Engineer: The target is ribosomal protein S18 acetylase RimI from Roseivirga pacifica: MKHFIRPAKPTEFNQIGELLVEVFGNIPGFPTPETQPRYFDVLRNIGELIKRKHTQLLVCETAGTISGAVVYISHMSEYGSGGIAPKEIDTAAFRLLAVSPQHKGKGIGKSLSQWCIATAKAAGFKQMIIHTTESMQVAWGMYERLGFKRATDLDFMQENLPVLGFRLIFNK

The starting nanobody, numbered sequentially rather than by an antibody scheme, is: EVQLVESGGGLVQPGRSLTLSCAASGFTIEDLQLGWYRQAPGKQRELVAAIKDDRTYYADSVKGRFTISRDNAKNSIYLQMNSLRPEDTALYYCAAFDYDKPLDYWGQGTQVTVSS

The predicted pose of the binder on its target:
Amino acid sequence: MKHFIRPAKPTEFNQIGELLVEVFGNIPGFPTPETQPRYFDVLRNIGELIKRKHTQLLVCETAGTISGAVVYISHMSEYGSGGIAPKEIDTAAFRLLAVSPQHKGKGIGKSLSQWCIATAKAAGFKQMIIHTTESMQVAWGMYERLGFKRATDLDFMQENLPVLGFRLIFNK
Amino acid sequence: EVQLVESGGGLVQPGRSLTLSCAASGFTIEDLQLGWYRQAPGKQRELVAAIKDDRTYYADSVKGRFTISRDNAKNSIYLQMNSLRPEDTALYYCAAFDYDKPLDYWGQGTQVTVSS
Repeated sequence: MKHFIRPAKPTEFNQIGELLVEVFGNIPGFPTPETQPRYFDVLRNIGELIKRKHTQLLVCETAGTISGAVVYISHMSEYGSGGIAPKEIDTAAFRLLAVSPQHKGKGIGKSLSQWCIATAKAAGFKQMIIHTTESMQVAWGMYERLGFKRATDLDFMQENLPVLGFRLIFNK
Repeated sequence: EVQLVESGGGLVQPGRSLTLSCAASGFTIEDLQLGWYRQAPGKQRELVAAIKDDRTYYADSVKGRFTISRDNAKNSIYLQMNSLRPEDTALYYCAAFDYDKPLDYWGQGTQVTVSS
């Protein structure tokens, strides 16, 4: 079954919030709702995050269900992460990429990332930025295969968690 | 040669209709995700409508007024735009995405201007 990528509908926000909490809350070595409750409250209430300008919540629909989600950001002032990344110009980003455990291994994370990359290139941005952590090794490998490179100037600490930046430079 | 070519844009009065067409050459659209995007002056490009197989998406601003369709035999994508408003004024692009082969195709756009 091929997947369909589109903006989320408002009626799906609660379901997507629960997906985000499930995916991130079960990553070994990543914070939990007990250790970073504010972070997980943001995930649970994803519909509030995307009320901001220059943000879009994208979903992958597979076999009639939501199989993944990502937040696309088209102005870095709305990035909502730390460090120097919010000050970057001519830059798009995506955050909170999540794939349903029931749909792992079907290329959904790659497809959502490709949507963001293609959209940013078509809009004339110069680069794309993302952040990840060492505990997210599968995502890390996927980002490198998509052409993202480590950018240590983007690194910052989220409480006690190192958050690591990457750049994809668009050449034409 | 791989191309998407839009046509059917123009100047129309509010309340009127237009049909945009997009002809694909050099590849087959049948199994792809297809979409119409628009970019108004001073704004970023936004997805207006998308279609894959029998599944469709419409932006809230156009729902009930615009209809996306495809004709696989003609390798073409359409956007029927009814009840046009001045805020629909934009450069309209068709796009096709093959997420199995990380390929994306974009047209060069056709201008739609809605004014009295």

Analyst: Every structure and binding effect here is a computed prediction, not a measurement.

Engineer: If we swap in Lys52→Gly in CDR2, does the binder hold onto the target any differently?

Analyst: Yes, it is predicted to hold on far better, and this candidate becomes the parent for further changes. Lysine lies against the target's Lys2 and Phe4 and hydrogen-bonds to its His3 backbone. Glycine only grazes Phe4, while the binder's Glu30 gains a backbone hydrogen bond to Lys2. Removing the side chain may let the loops settle differently.

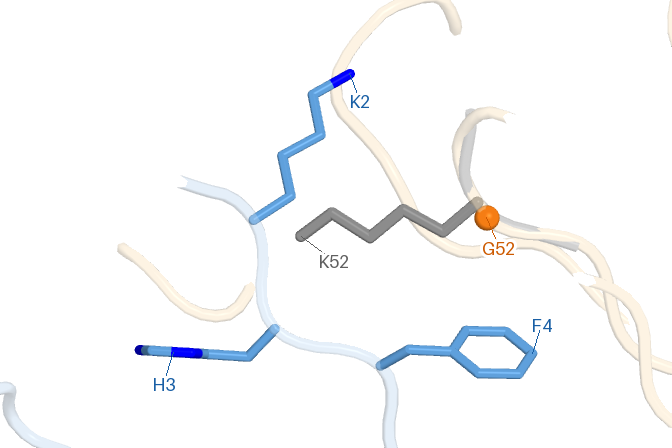
Lys52→Gly, with the old side chain gray, the new residue orange and the target's Lys2, His3 and Phe4 blue. The close-ups each come from a single predicted structure, whose polar contacts are dashed; some don't hold up in repeat predictions, and the text doesn't count them.

Engineer: Would Tyr57→Val in CDR2 tighten or loosen the grip?

Analyst: Loosen it greatly, by prediction, so the parent stays. Tyrosine spans Phe4, Arg6 and Pro7 on a target strand, and with valine no reliable binding arrangement emerges. Valine is probably too short to cover that surface.

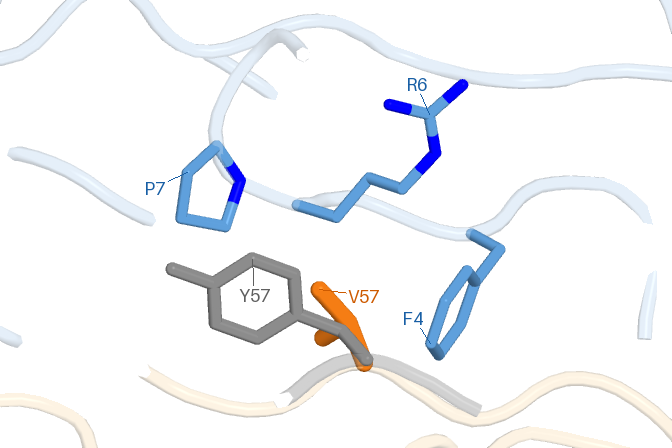
Tyr57→Val beside the target's Phe4, Arg6 and Pro7.

Engineer: Is the CDR3 variant Phe97→Asn predicted to bind more strongly?

Analyst: No, it appears to bind far more weakly. Phenylalanine rests on Gln114 and Trp115 of a target helix, whereas asparagine just brushes Trp115. Several contacts elsewhere disappear, though a salt bridge forms. A small polar amide likely replaces aromatic packing poorly.

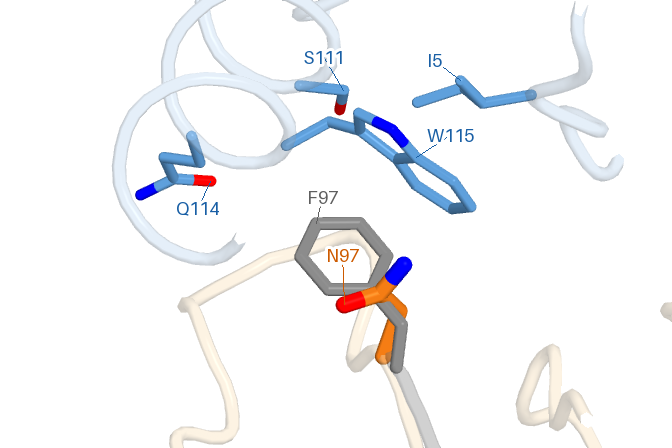
Phe97→Asn with the target's Ile5, Ser111, Gln114 and Trp115.

Engineer: Does Asp104→Gly in CDR3 make this a weaker binder?

Analyst: Yes, a weaker one in the prediction. Aspartate sits against the target's Ala118, which glycine hardly reaches, and the binder's Tyr99 loses its backbone hydrogen bond to target Ser111. Glycine may both remove packing and slacken the loop.

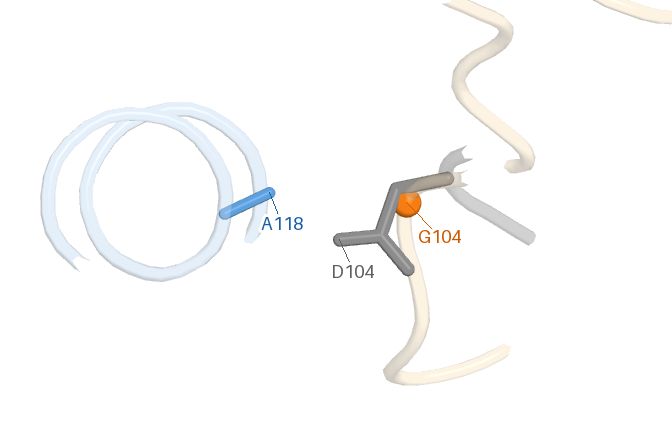
Asp104→Gly next to the target's Ala118.

Engineer: Is Lys101→Glu, also in CDR3, going to bind worse?

Analyst: Yes, it is expected to bind much worse. Neither residue touches the target consistently. The binder's Glu30 and Leu47 lose contact with target Lys2 and Pro7, respectively, but the contacts don't explain so large a drop.

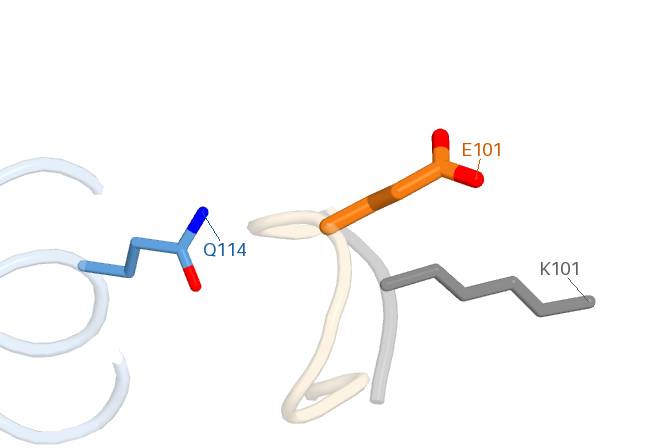
Lys101→Glu with the target's Gln114.

Engineer: Can I order Gly52→Arg without worrying about losing binding?

Analyst: Predicted binding holds steady, and the parent keeps glycine. Arginine restores lysine's contacts with the target's Lys2, His3 and Phe4, placing positive charge near Lys2. Neither bulk nor charge repulsion alone, then, seems to explain why lysine fares so much worse.

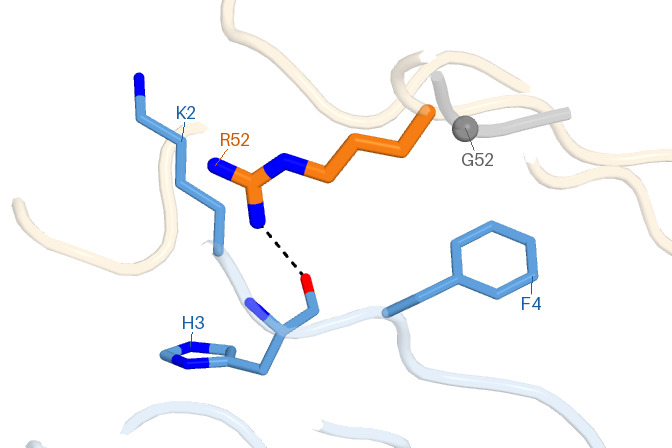
Gly52→Arg beside the target's Lys2, His3 and Phe4.

Engineer: If we swap in Arg55→Trp in CDR2, does the binder hold on any differently?

Analyst: Yes, its modelled hold is far poorer. Arginine hydrogen-bonds to the target's backbone at Lys2 and Glu61 and leans on its Phe4. The tryptophan candidate cannot be placed with confidence, perhaps because a rigid ring cannot reproduce arginine's reach and hydrogen bonding.

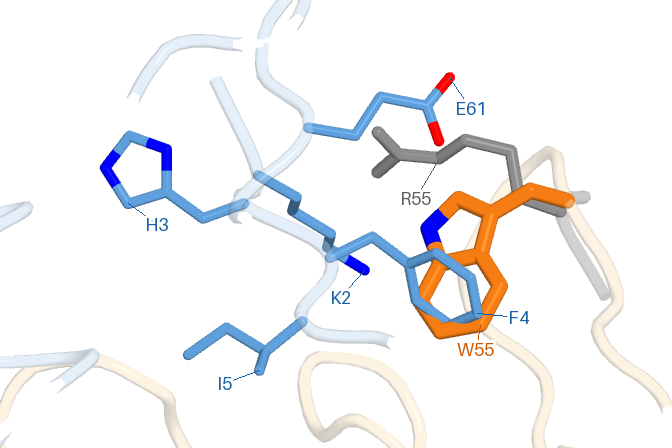
Arg55→Trp laid onto the parent's pose, with the target's Lys2, Phe4 and Glu61.

Engineer: Would Asp31→Tyr in CDR1 tighten or loosen the grip?

Analyst: Loosen it sharply, the prediction says. Aspartate forms a salt bridge with the target's Lys2, while tyrosine finds no lasting contact. The binder's Glu30 and Arg55 also lose hydrogen bonds to Lys2, so the negative charge may help secure this end of the target.

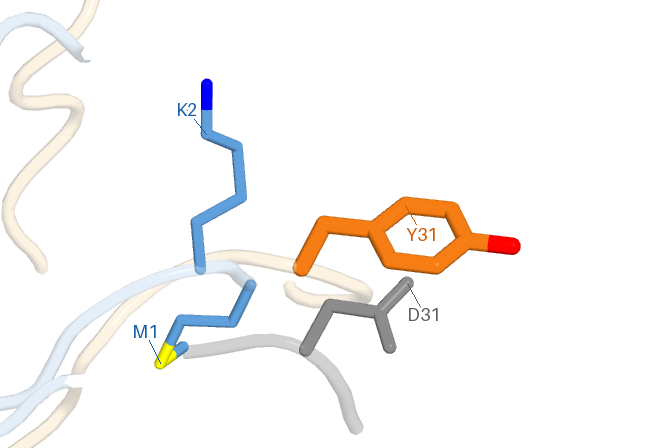
Asp31→Tyr with the target's Met1 and Lys2.

Engineer: Is the CDR2 variant Asp53→Leu predicted to bind more strongly?

Analyst: No, it appears to bind more weakly. Aspartate lies against the target's Lys2; leucine merely skims its Met1. The binder's Arg55 gains a salt bridge with target Glu61 but loses its hydrogen bonds to the target's backbone. A polar residue probably suits this charged neighbourhood better.

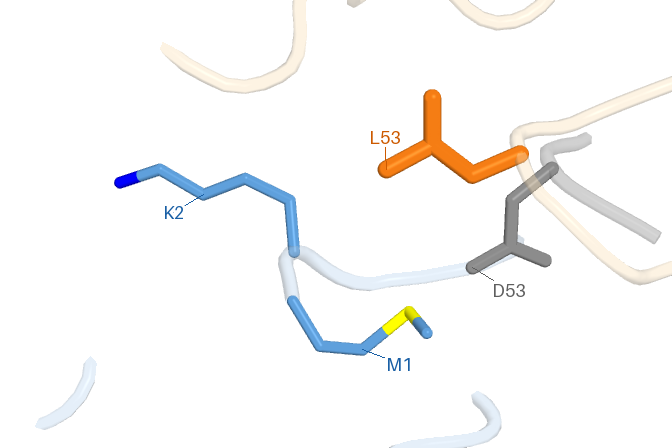
Asp53→Leu near the target's Met1 and Lys2.

Engineer: Can you tell me whether Glu30→Asp in CDR1 makes a weaker binder?

Analyst: Not weaker, just about equivalent as computed, so glutamate stays. Aspartate has no stable target contact, and the backbone hydrogen bond to target Lys2 disappears, which suggests that bond matters little.

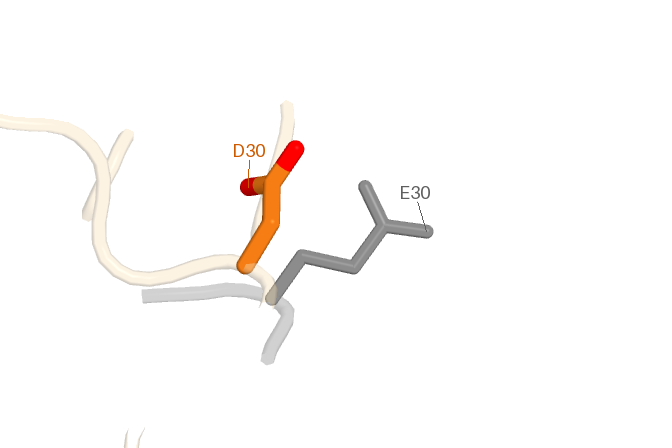
Glu30→Asp, with no target residue close enough to draw.

Engineer: Is Gly52→Glu going to bind worse?

Analyst: Yes, worse, by prediction. Glutamate presses on the target's Lys2 and Phe4, where glycine makes little contact, yet forms no salt bridge. The backbone hydrogen bonds lost elsewhere also vanish with arginine, so they don't explain the difference.

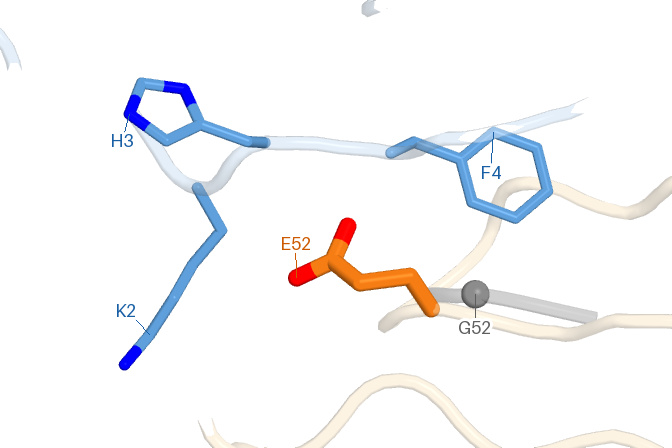
Gly52→Glu beside the target's Lys2, His3 and Phe4.

Engineer: Can I order Tyr57→Arg without worrying about losing binding?

Analyst: No, predicted binding drops steeply. Tyrosine's fit over the target's Phe4, Arg6 and Pro7 gives way to an uncertain placement. With both valine and arginine faring badly, a broad aromatic ring seems to be what this patch favors.

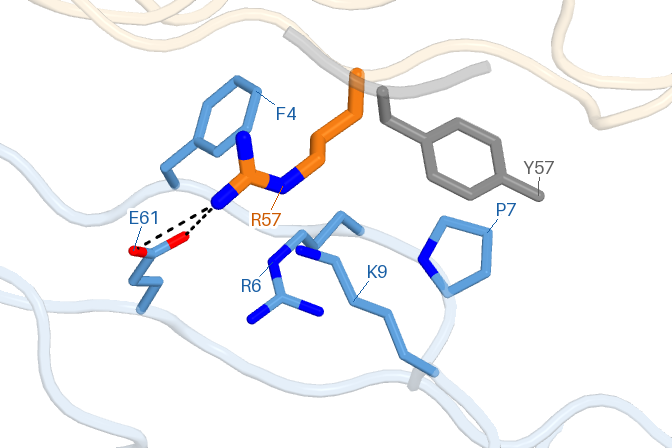
Tyr57→Arg with the target's Phe4, Arg6, Pro7, Lys9 and Glu61.

Engineer: If we swap in Tyr99→Phe in CDR3, does the binder hold on any differently?

Analyst: Yes, it is predicted to hold on better, and it becomes the parent. Phenylalanine keeps tyrosine's contacts with the target's His3, Ile5 and Ser111, including the backbone hydrogen bond, and also reaches its Cys60, Gly107 and Ile108. Without the hydroxyl, the ring probably nestles further into a largely nonpolar pocket.

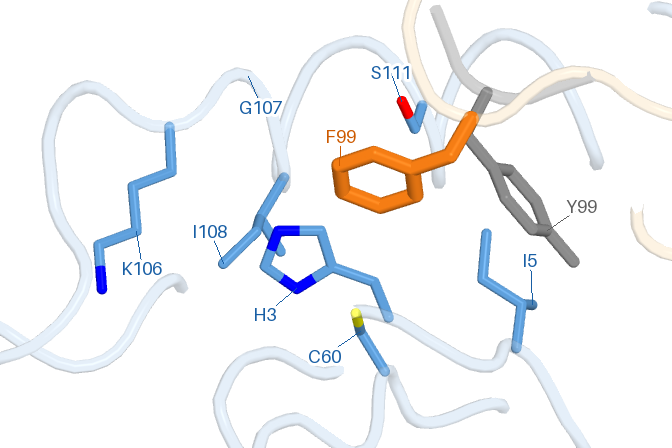
Tyr99→Phe among the target's His3, Ile5, Cys60, Gly107, Ile108 and Ser111.

Engineer: Would Phe99→Ile tighten or loosen the grip?

Analyst: Loosen it, as modelled. Isoleucine keeps the target's His3 and Ile5 and the backbone bond to its Ser111, but no longer fits against Cys60, Gly107, Ile108 or Ser111. Being hydrophobic seems insufficient without the ring's reach.

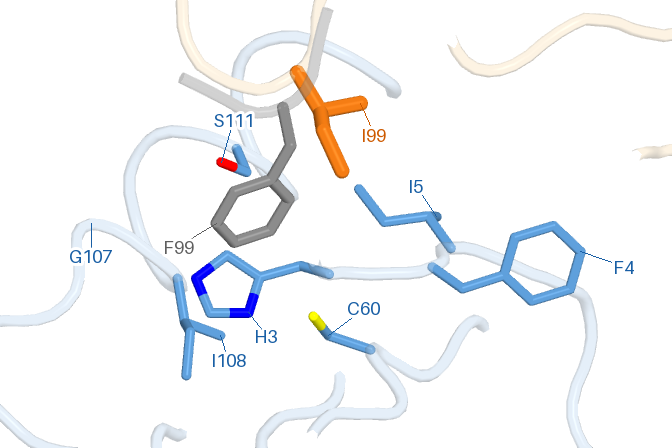
Phe99→Ile among the target's His3, Ile5, Cys60, Gly107, Ile108 and Ser111.

Engineer: Is Glu30→Ser predicted to bind more strongly?

Analyst: No, it appears comparable, and the parent stays. Glutamate has no persistent target contact in this parent, and serine only grazes the target's Lys2. The position seems peripheral.

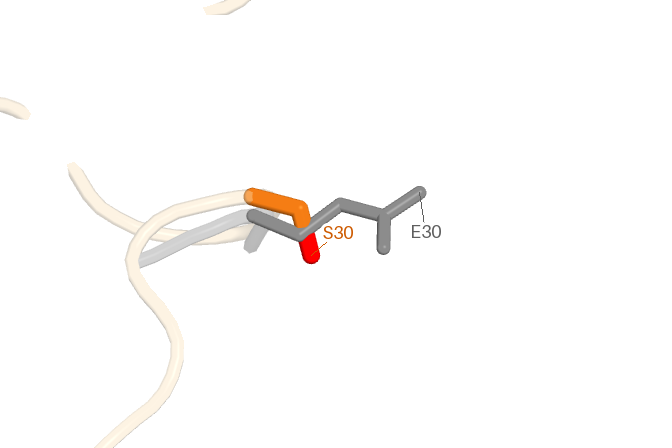
Glu30→Ser, with no target residue near enough to show.

Engineer: Does Gln33→Trp in CDR1 make this a weaker binder?

Analyst: Yes, a far weaker one by prediction. Glutamine touches the target's Met1 and Phe4 and hydrogen-bonds to its Ile5 backbone. Tryptophan yields no dependable pose, plausibly because it crowds the strand and cannot preserve that bond.

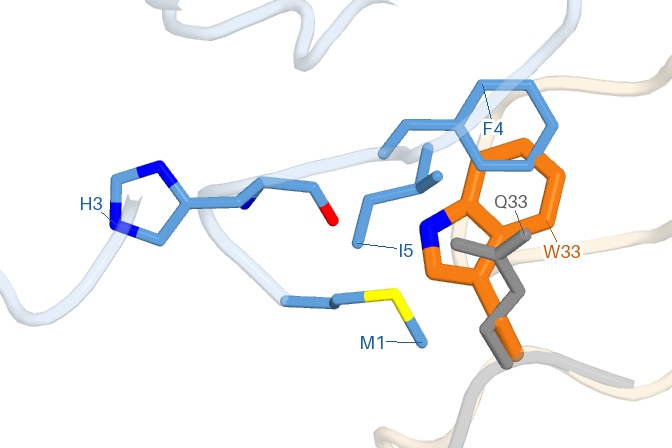
Gln33→Trp laid onto the parent's pose, with the target's Met1, His3, Phe4 and Ile5.

Engineer: Is Gln33→Leu going to bind worse?

Analyst: Yes, it is expected to bind much worse. Leucine fits against the target's Met1, Phe4 and Ile5 but cannot make glutamine's hydrogen bond, and the binder's Phe99 loses contact with target Cys60 and Gly107. Since leucine is close to glutamine in size, the amide is probably what counts.

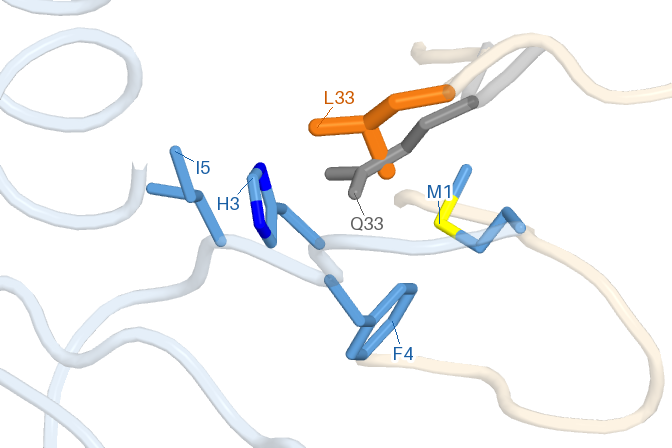
Gln33→Leu with the target's Met1, His3, Phe4 and Ile5.

Engineer: Can I order Pro102→Asp in CDR3 without worrying about losing binding?

Analyst: Predicted binding improves, and this becomes the parent. Proline scarcely meets the target's Gln114, whereas aspartate forms a salt bridge with its Lys110. The binder's Phe97 gains contact with target Ala118, and its Phe99 with target Trp115, though some contacts elsewhere lapse. The charge pair may draw CDR3 against the helix.

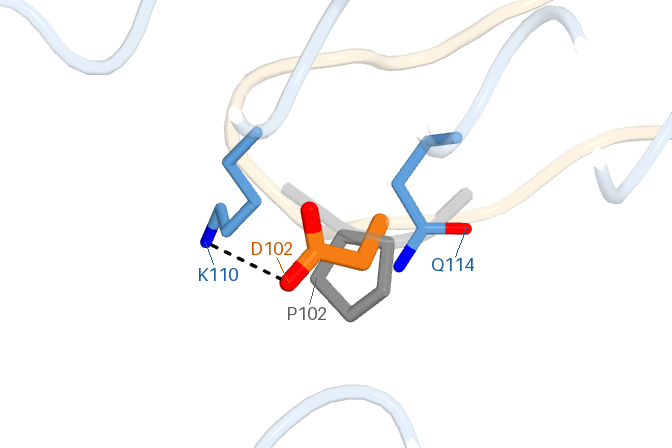
Pro102→Asp with the target's Lys110 and Gln114.

Engineer: Which design comes out best overall?

Analyst: Lys52→Gly/Tyr99→Phe/Pro102→Asp, which has a confidently modelled interface and is predicted to bind far better than the start: EVQLVESGGGLVQPGRSLTLSCAASGFTIEDLQLGWYRQAPGKQRELVAAIGDDRTYYADSVKGRFTISRDNAKNSIYLQMNSLRPEDTALYYCAAFDFDKDLDYWGQGTQVTVSS

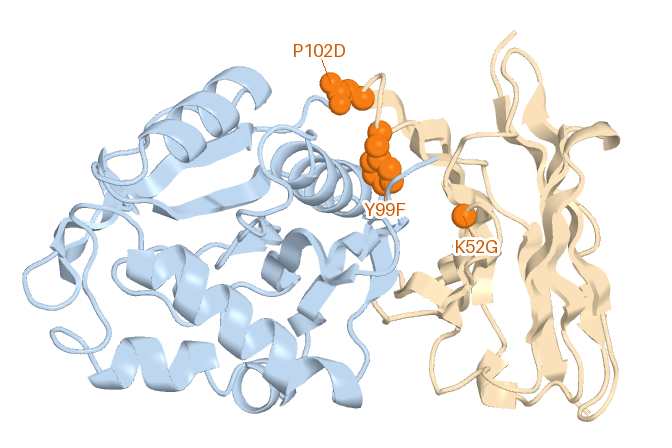
The final complex, with the target pale blue, the binder pale orange and the changed side chains as orange spheres.

Engineer: What does this target want from a binder?

Analyst: Along the target's Phe4 to Pro7 strand, the predictions favor an aromatic ring at binder position 57, with binder Gln33 and Arg55 hydrogen-bonding to the target's backbone at Ile5 and Glu61. Toward the target's helix, they favor phenylalanine at binder positions 97 and 99, and aspartate at 102 and 104, facing target Lys110 and Ala118.

Elsewhere on the binder, they prefer glycine or arginine at 52 to lysine or glutamate, and favor keeping Asp31, Asp53 and, for unclear reasons, Lys101. Position 30 tolerates the polar replacements tried. They weigh against trading the aromatic rings for nonaromatic side chains, or the hydrogen-bonding side chains for hydrophobic ones.